Mutating a minibinder against a ClbS/DfsB family protein

The target is a ClbS/DfsB family four-helix bundle protein from an Anaerolineales bacterium.

Target sequence: MSEAIDFSKEKLLQEMQYGWERLQAFVSGYSDEQLTGPTDAAGWTAKDHLMHLSVWAGSMVAVLDGKARRDYMEIAREDWVTLAETYDVVNGILQQRYKDLPLADVRKAVEEKHNELAARVEAMTEEELQLPYNHYQPGSKSTTPIFDYITGNSSHHYDEHIPWMRAILD

Starting binder sequence: MSAIELLEEVISHIKDEKAREKLRKKLNEYIRKHEEYEDGEIDLKGHRKAGKEALKLHRKYAKKNGLRIFVMKIDMFLDHLE

In silico complex, binder last:
């Protein structure tokens, strides 16, 4: 019963919007200097976390269009597959690539990719949202419904990074 | 996040003690294989095989327990190992 996920396009879009609002409310509580200066143990600023969220949201748009995440992210195959038990290599490459973007550009990027993903979801039917990941990515064996990937790469992902950013800023 | 860290987190959300014990045993087996790989005692193929086994078992229990985002994350790691 509860395993047959009770979802709708409206509920998905609402969850995405609420997650976005939680992220914006969090970020609005800190100065530009706070968002760009202090770092976590891996050397990431809060700005780096925001750009990371942008890249993963944008990669989900690419997935929905049948494009590989690795191609969207422009990550070499050997970096993608060599340390398959962790995403830390890929995420580290992305962080280093974008670490010098100004905060204003990062704010624009994360908002743009969130809005692009939401718009892409709005263009989908209820039936399309229930299709498995491997419908969109035929090389995958994942039969997990695409809507779990959408929330996992947007609202849920934002919620995961908020406490990590708070730990940097407090 | 590493696969090991993800699977530890999955276990923490499982209420049934017998399931947790089974998942812990499989994760510990994977951790041992990870250490053997780091020490050069097994090759990447053996390491990845152990990883797939752990990920698949944890996926089964995550799915049974309605942990949908963990199922999605496990699937992302399984795609890496293929």
């Amino acid at each position: 019963m509860s395993e047959a996920i009770d979802f709708s396009k409206e509920k998905l879009l609402q969850e995405m919007q609420y997650g976005w609002e939680r992220l914006q409310a969090f970020v609005s509580g800190y100065s530009d200097e706070q968002l760009t200066g202090p770092t976590d143990a891996a050397g990431w600023t809060a700005k780096d976390h925001l750009m990371h969220l942008s890249v993963w949201a944008g990669s989900m748009v690419a997935v929905l269009d049948g494009k590989a995440r690795r191609d969207y992210m422009e990550i070499a195959r050997e970096d993608w597959v060599t340390l398959a038990e962790t995403y830390d290599v890929v995420n580290g490459i992305l962080q280093q690539r974008y670490k010098d973007l100004p905060l204003a550009d990062v704010r624009k990027a994360v908002e743009e990719k969130h809005n692009e993903l939401a718009a892409r979801v709005e263009a989908m039917t209820e039936e399309e949202l229930q299709l498995p990941y491997n419908h969109y990515q035929p090389g995958s064996k994942s039969t997990t419904p695409i809507f779990d990937y959408i929330t996992g790469n947007s609202s849920h992902h934002y919620d995961e990074h908020i406490p990590w950013m708070r730990a940097i800023l407090d | 996040m590493s696969a090991i860290e993800l699977l530890e987190e999955v276990i923490s959300h499982i209420k049934d003690e017998k399931a947790r014990e089974k998942l812990r045993k499989k994760l510990n087996e994977y951790i041992r294989k990870h250490e053997e790989y780091e020490d050069g005692e097994i090759d990447l193929k053996g390491h990845r095989k152990a990883g797939k086994e752990a990920l698949k078992l944890h996926r089964k229990y995550a799915k049974k327990n309605g942990l949908r985002i963990f199922v999605m994350k496990i699937d992302m790691f399984l795609d890496h190992l293929e």

All structures and binding changes described here are a computer model's predictions, not laboratory measurements.

Q: The starting binder is the first incumbent, or best design so far. What happens when it receives R48H, in helix 3, and L81I, in the C-terminal loop?

A: The design scores level with the incumbent, and neither mutation is kept. R48 hydrogen-bonds to the backbone of target V81, whereas the shorter histidine rests against target A84. I81 touches A84 just as leucine does. The arginine's hydrogen bond appears replaceable.

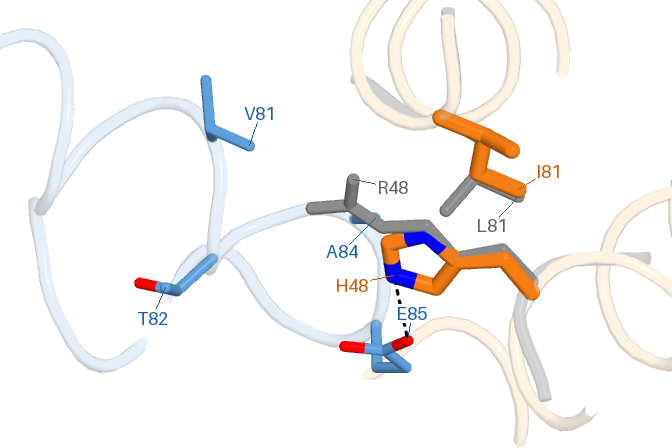
R48H and L81I near target V81, A84 and E85, with old side chains gray, new ones orange and target residues blue. Each close-up shows one of several predicted models, with close polar atoms joined by dashes; a bond that most other predictions lack is treated as absent in the text.

Q: How does the binder fare with M1L at its N-terminus and D75E in helix 4?

A: It is predicted to bind more weakly. L1 keeps a backbone hydrogen bond to target T86 but loses the one to D88. E75 retains aspartate's hydrogen bonds to target S142 and T144, yet binder R59 loses its own bond to T144, and binder M76 gains contact with target Y149. The longer acid may disturb this polar cluster, though either mutation could be responsible.

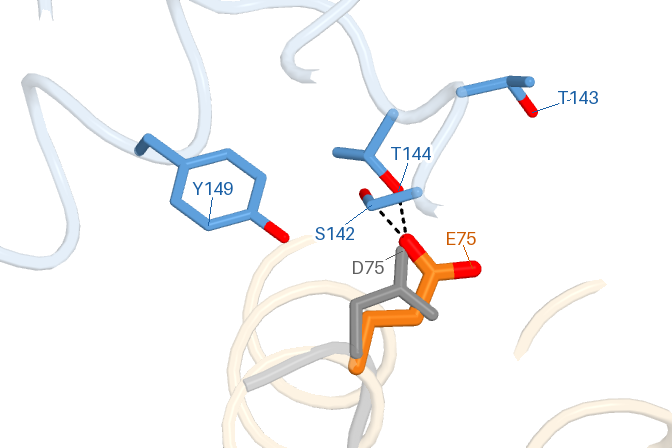
D75E beside target S142, T143, T144 and Y149.

Q: What do M72H and D79Y, both in helix 4, do together?

A: The design scores far below the incumbent, and the model finds no reliable bound arrangement. In the incumbent, M72 lies against target Y149 and G152, while D79 hydrogen-bonds to target S140. A polar ring may suit the methionine's site poorly, or tyrosine may be too bulky beside the serine, but there are no new contacts to check either idea against.

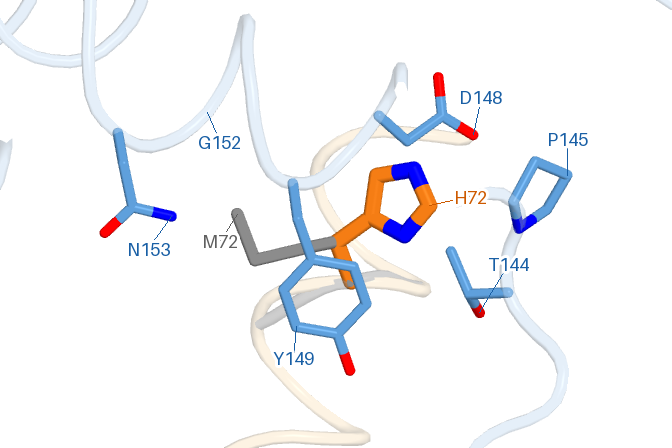
M72H laid onto the incumbent's pose, near target D148, Y149, G152 and N153.

Q: What about L81I alone?

A: Predicted binding is essentially unchanged, so leucine stays. Both side chains touch target A84, and this small hydrophobic contact seems indifferent to where the side chain branches.

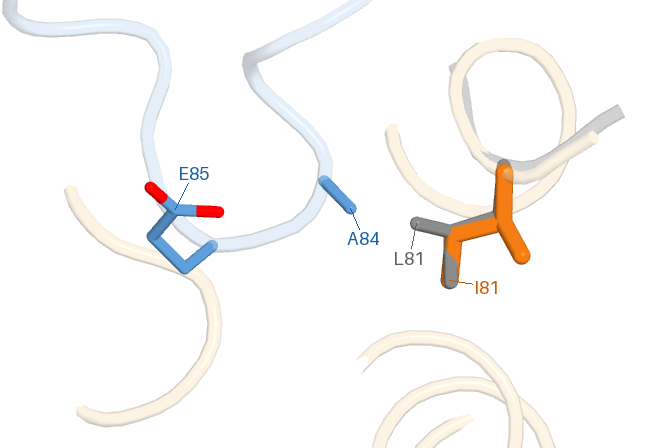
L81I next to target A84 and E85.

Q: F77Y adds a hydroxyl to an aromatic ring in helix 4. What follows?

A: The mutation is predicted to be harmless, with no gain, and is not adopted. F77 covers target E85, T86 and Y87, while tyrosine keeps only Y87. The salt bridge from binder E82 to target K141 also disappears. The contacts do not explain why these losses cost so little.

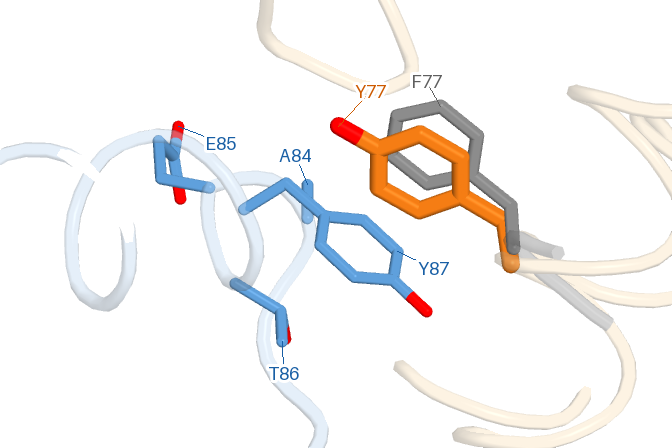
F77Y alongside target A84, E85, T86 and Y87.

Q: How do M72F and M76L, replacing both methionines of helix 4, compare with the incumbent?

A: This design is less likely to bind, by the model. F72 still meets target Y149 and G152. L76 keeps methionine's packing and backbone hydrogen bond with target Y87 but no longer reaches W56. New contacts from binder S2 to target E85 and binder R68 to target F147 do not make up the difference. Leucine's shorter reach is a plausible cause, although the rigid ring at 72 may contribute.

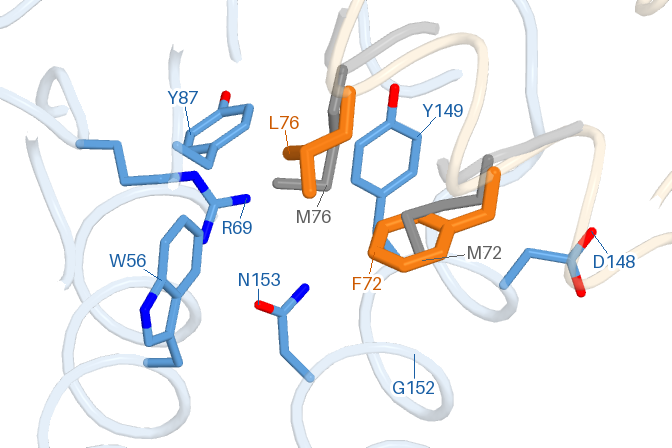
M72F and M76L among target W56, Y87, Y149 and G152.

Q: What is the effect of reversing a charge in helix 3 with R48E?

A: The design scores about the same as the incumbent, which remains in place. Glutamate gives up the hydrogen bond to the backbone of target V81 and only grazes that residue. Elsewhere, binder R68 and M76 pick up target F147 and Y149, respectively. With both histidine and glutamate tolerated, position 48 probably contributes little.

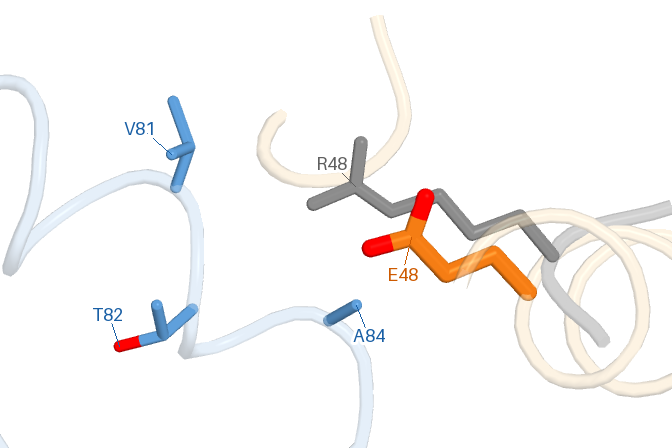
R48E near target V81, T82 and A84.

Q: What happens when D75E is paired with its neighbor M76R?

A: The design is predicted to bind far worse, and no dependable complex emerges. M76 normally nestles against target W56 and Y87, where arginine would bring a charge into an aromatic site. D75E, at the contact with target S142 and T144, still allowed a bound arrangement when paired with M1L. That casts suspicion on M76R without isolating it.

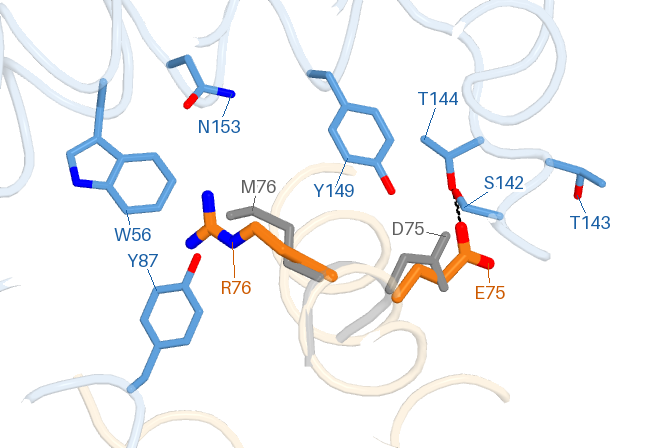
D75E and M76R with target W56, Y87, S142, T144 and Y149.

Q: What does trimming the C-terminal leucine with L81A do?

A: It is predicted to be harmless, and the incumbent stands. Alanine loses leucine's contact with target A84 and makes no consistent replacement. As leucine, isoleucine and alanine all fare alike, this position seems peripheral.

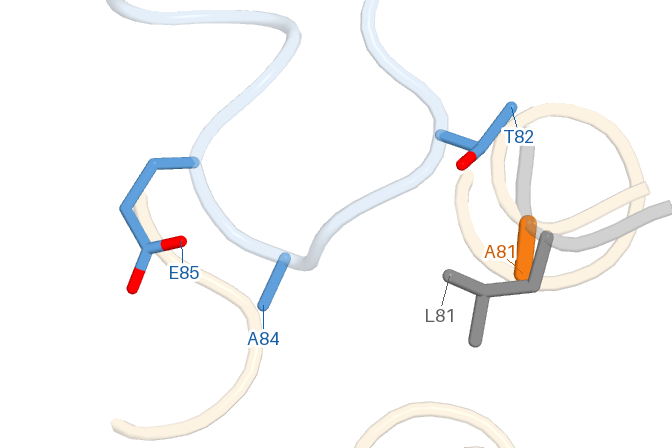
L81A near target T82, A84 and E85.

Q: How does the design with A3Y in helix 1 and R68K in helix 4 fare?

A: It scores below the incumbent. Y3 packs against target A84 and E85 but loses the backbone-to-backbone hydrogen bond that alanine makes with E85. K68 still touches target D148, without arginine's salt bridge. Either loss could matter, and the second shows that keeping a charge does not guarantee keeping its pairing.

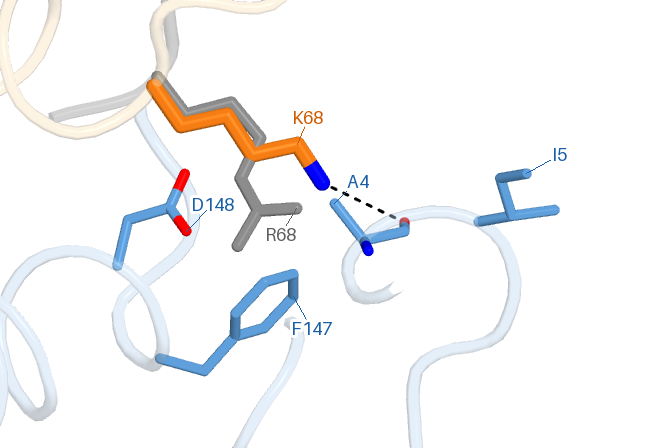
R68K near target A4, I5, F147 and D148.

Q: What does K73F, an aromatic ring in place of a charge in helix 4, bring?

A: The model predicts weaker binding. K73 forms a salt bridge with target E160, while phenylalanine leans on target H156 instead. Binder R68 gains contact with target F147, and binder M1 loses its backbone hydrogen bond to target D88. Since this is a single mutation, it suggests that the charge pair is worth more here than added hydrophobic surface.

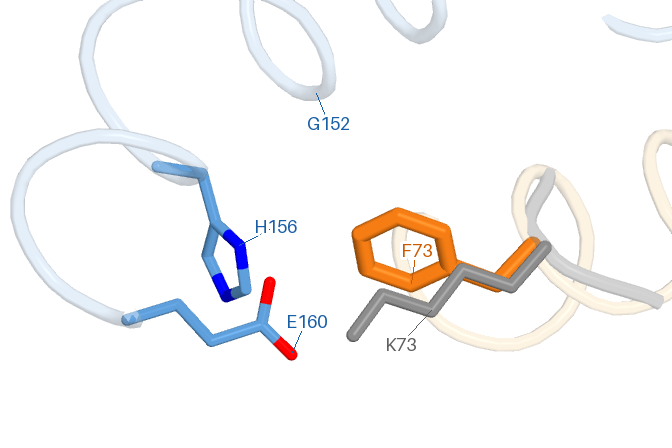
K73F beside target G152, H156 and E160.

Q: How does the polar substitution I69N in helix 4 turn out?

A: It scores on a par with the incumbent and is not carried forward. Asparagine lies against target H156 as isoleucine does, and binder H47 gains a hydrogen bond to target E85. The contact with H156 apparently does not require a hydrophobic side chain.

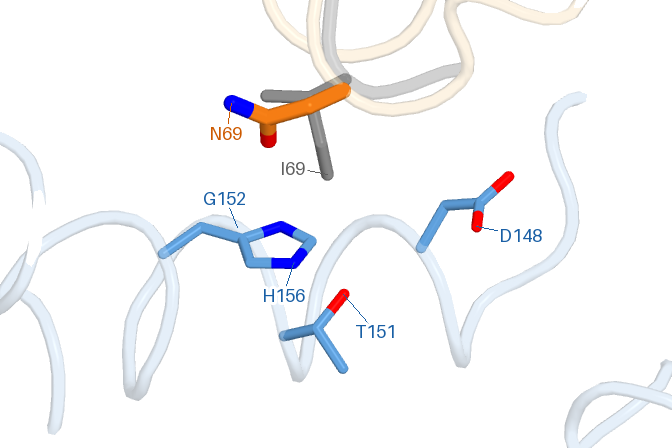
I69N near target D148, T151, G152 and H156.

Q: What comes of Y30R in helix 2?

A: The design is predicted to bind more tightly and becomes the incumbent. Tyrosine only brushes target E85, whereas arginine forms a salt bridge with it, the likely source of the gain. Helix 4 also adjusts. Binder I69 reaches target T151 and binder D79 hydrogen-bonds to the backbone of target K141, while binder H80 loses its bond to the backbone of target W80 and its packing against Y87.

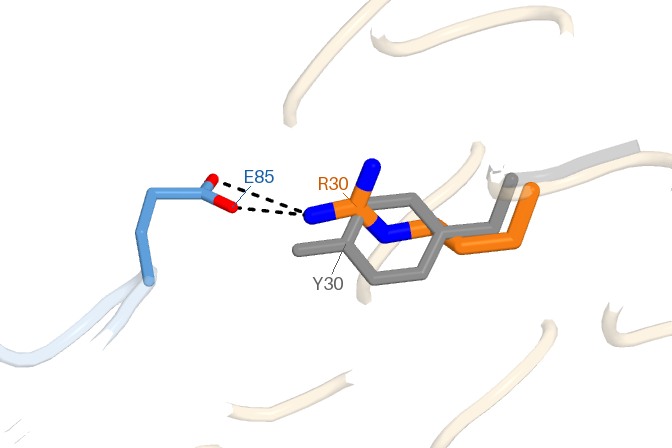
Y30R and target E85.

Q: With R30 in place, what does F77Y do?

A: Here it is predicted to be harmful, so phenylalanine stays. In this incumbent F77 spans target L83 through Y87, and tyrosine loses L83 and A84. Backbone hydrogen bonds from binder M1 to target Y87 and from binder D79 to target K141 also go. In return, binder L44 and M72 touch target L83 and D148, H80 regains its bond to target W80, and binder E5 leaves the like-charged target D88. The ring may now sit too snugly for a hydroxyl, which would explain why a previously harmless mutation carries a cost.

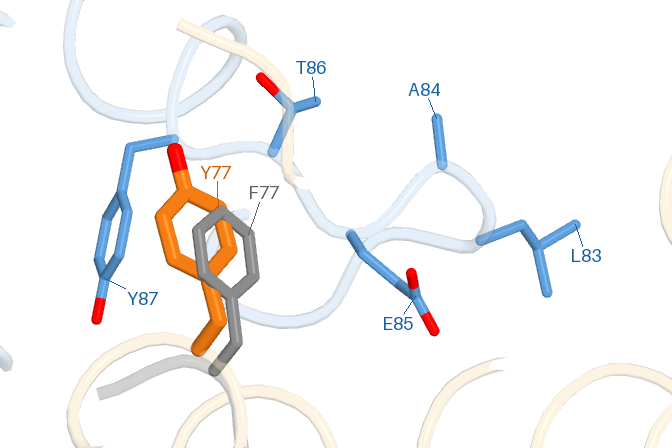
F77Y against target L83, A84, E85, T86 and Y87.

Q: What do A3I in helix 1 and H47K in helix 3 do to the incumbent?

A: The design scores above it, and both mutations are kept. I3 preserves the backbone hydrogen bond with target E85 and adds packing that alanine lacks in the incumbent. H47 merely touches E85, but lysine makes a salt bridge to it. Binder I69 loses contact with target T151. Both mutations plausibly help hold the same glutamate, and their shares cannot be separated.

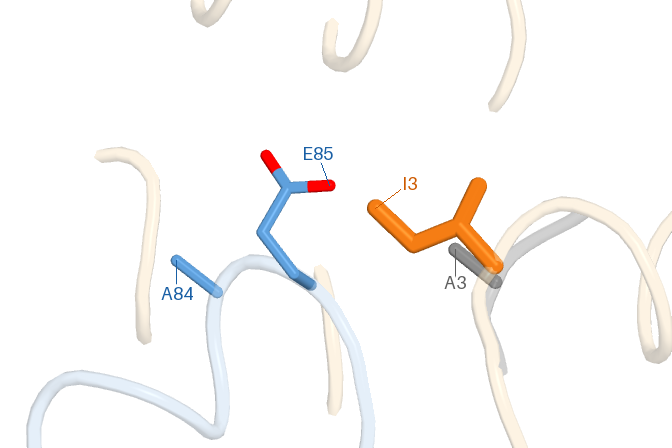
A3I beside target A84 and E85.

This last design is the best overall. It carries A3I, Y30R and H47K, has a confidently modelled interface, and is predicted to bind better than the starting binder.

Final binder sequence: MSIIELLEEVISHIKDEKAREKLRKKLNERIRKHEEYEDGEIDLKGKRKAGKEALKLHRKYAKKNGLRIFVMKIDMFLDHLE

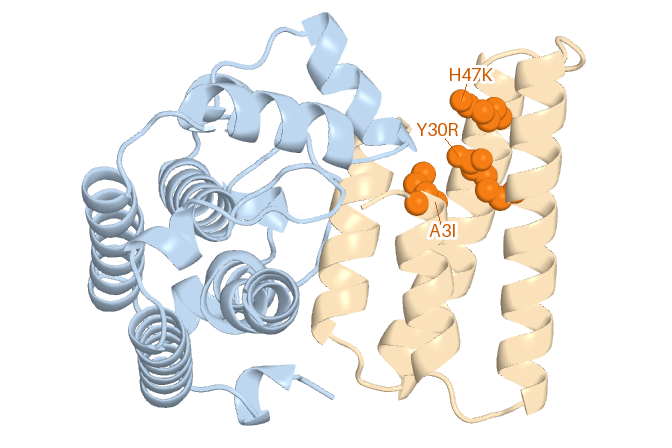
The final complex, with the target pale blue, the binder pale orange and the side chains that differ from the start as orange spheres.

The predictions favor a binder that surrounds target E85, with positive side chains at binder positions 30 and 47 and an intact backbone hydrogen bond from position 3, where isoleucine fits. Both improvements center on this glutamate.

Helix 4 carries most of the remaining interface, and the predictions favor preserving its chemistry. That means flexible, hydrophobic methionines at 72, against target Y149 and G152, and at 76, against W56 and Y87, with phenylalanine at 77 along target E85 to Y87. Around them, R68 and K73 pair with target D148 and E160, and the short acids D75 and D79 hydrogen-bond to the target loop from S140 to T144. The evidence for 68, 72, 75, 76 and 79 comes only from paired mutations, so it is less certain.

Binder positions 48, 69 and 81 tolerate the substitutions tried. The predictions argue against trading the salt bridge at 73 for an aromatic ring, adding a hydroxyl at 77 once R30 is present and, more tentatively, placing polar or charged side chains at the two methionine sites.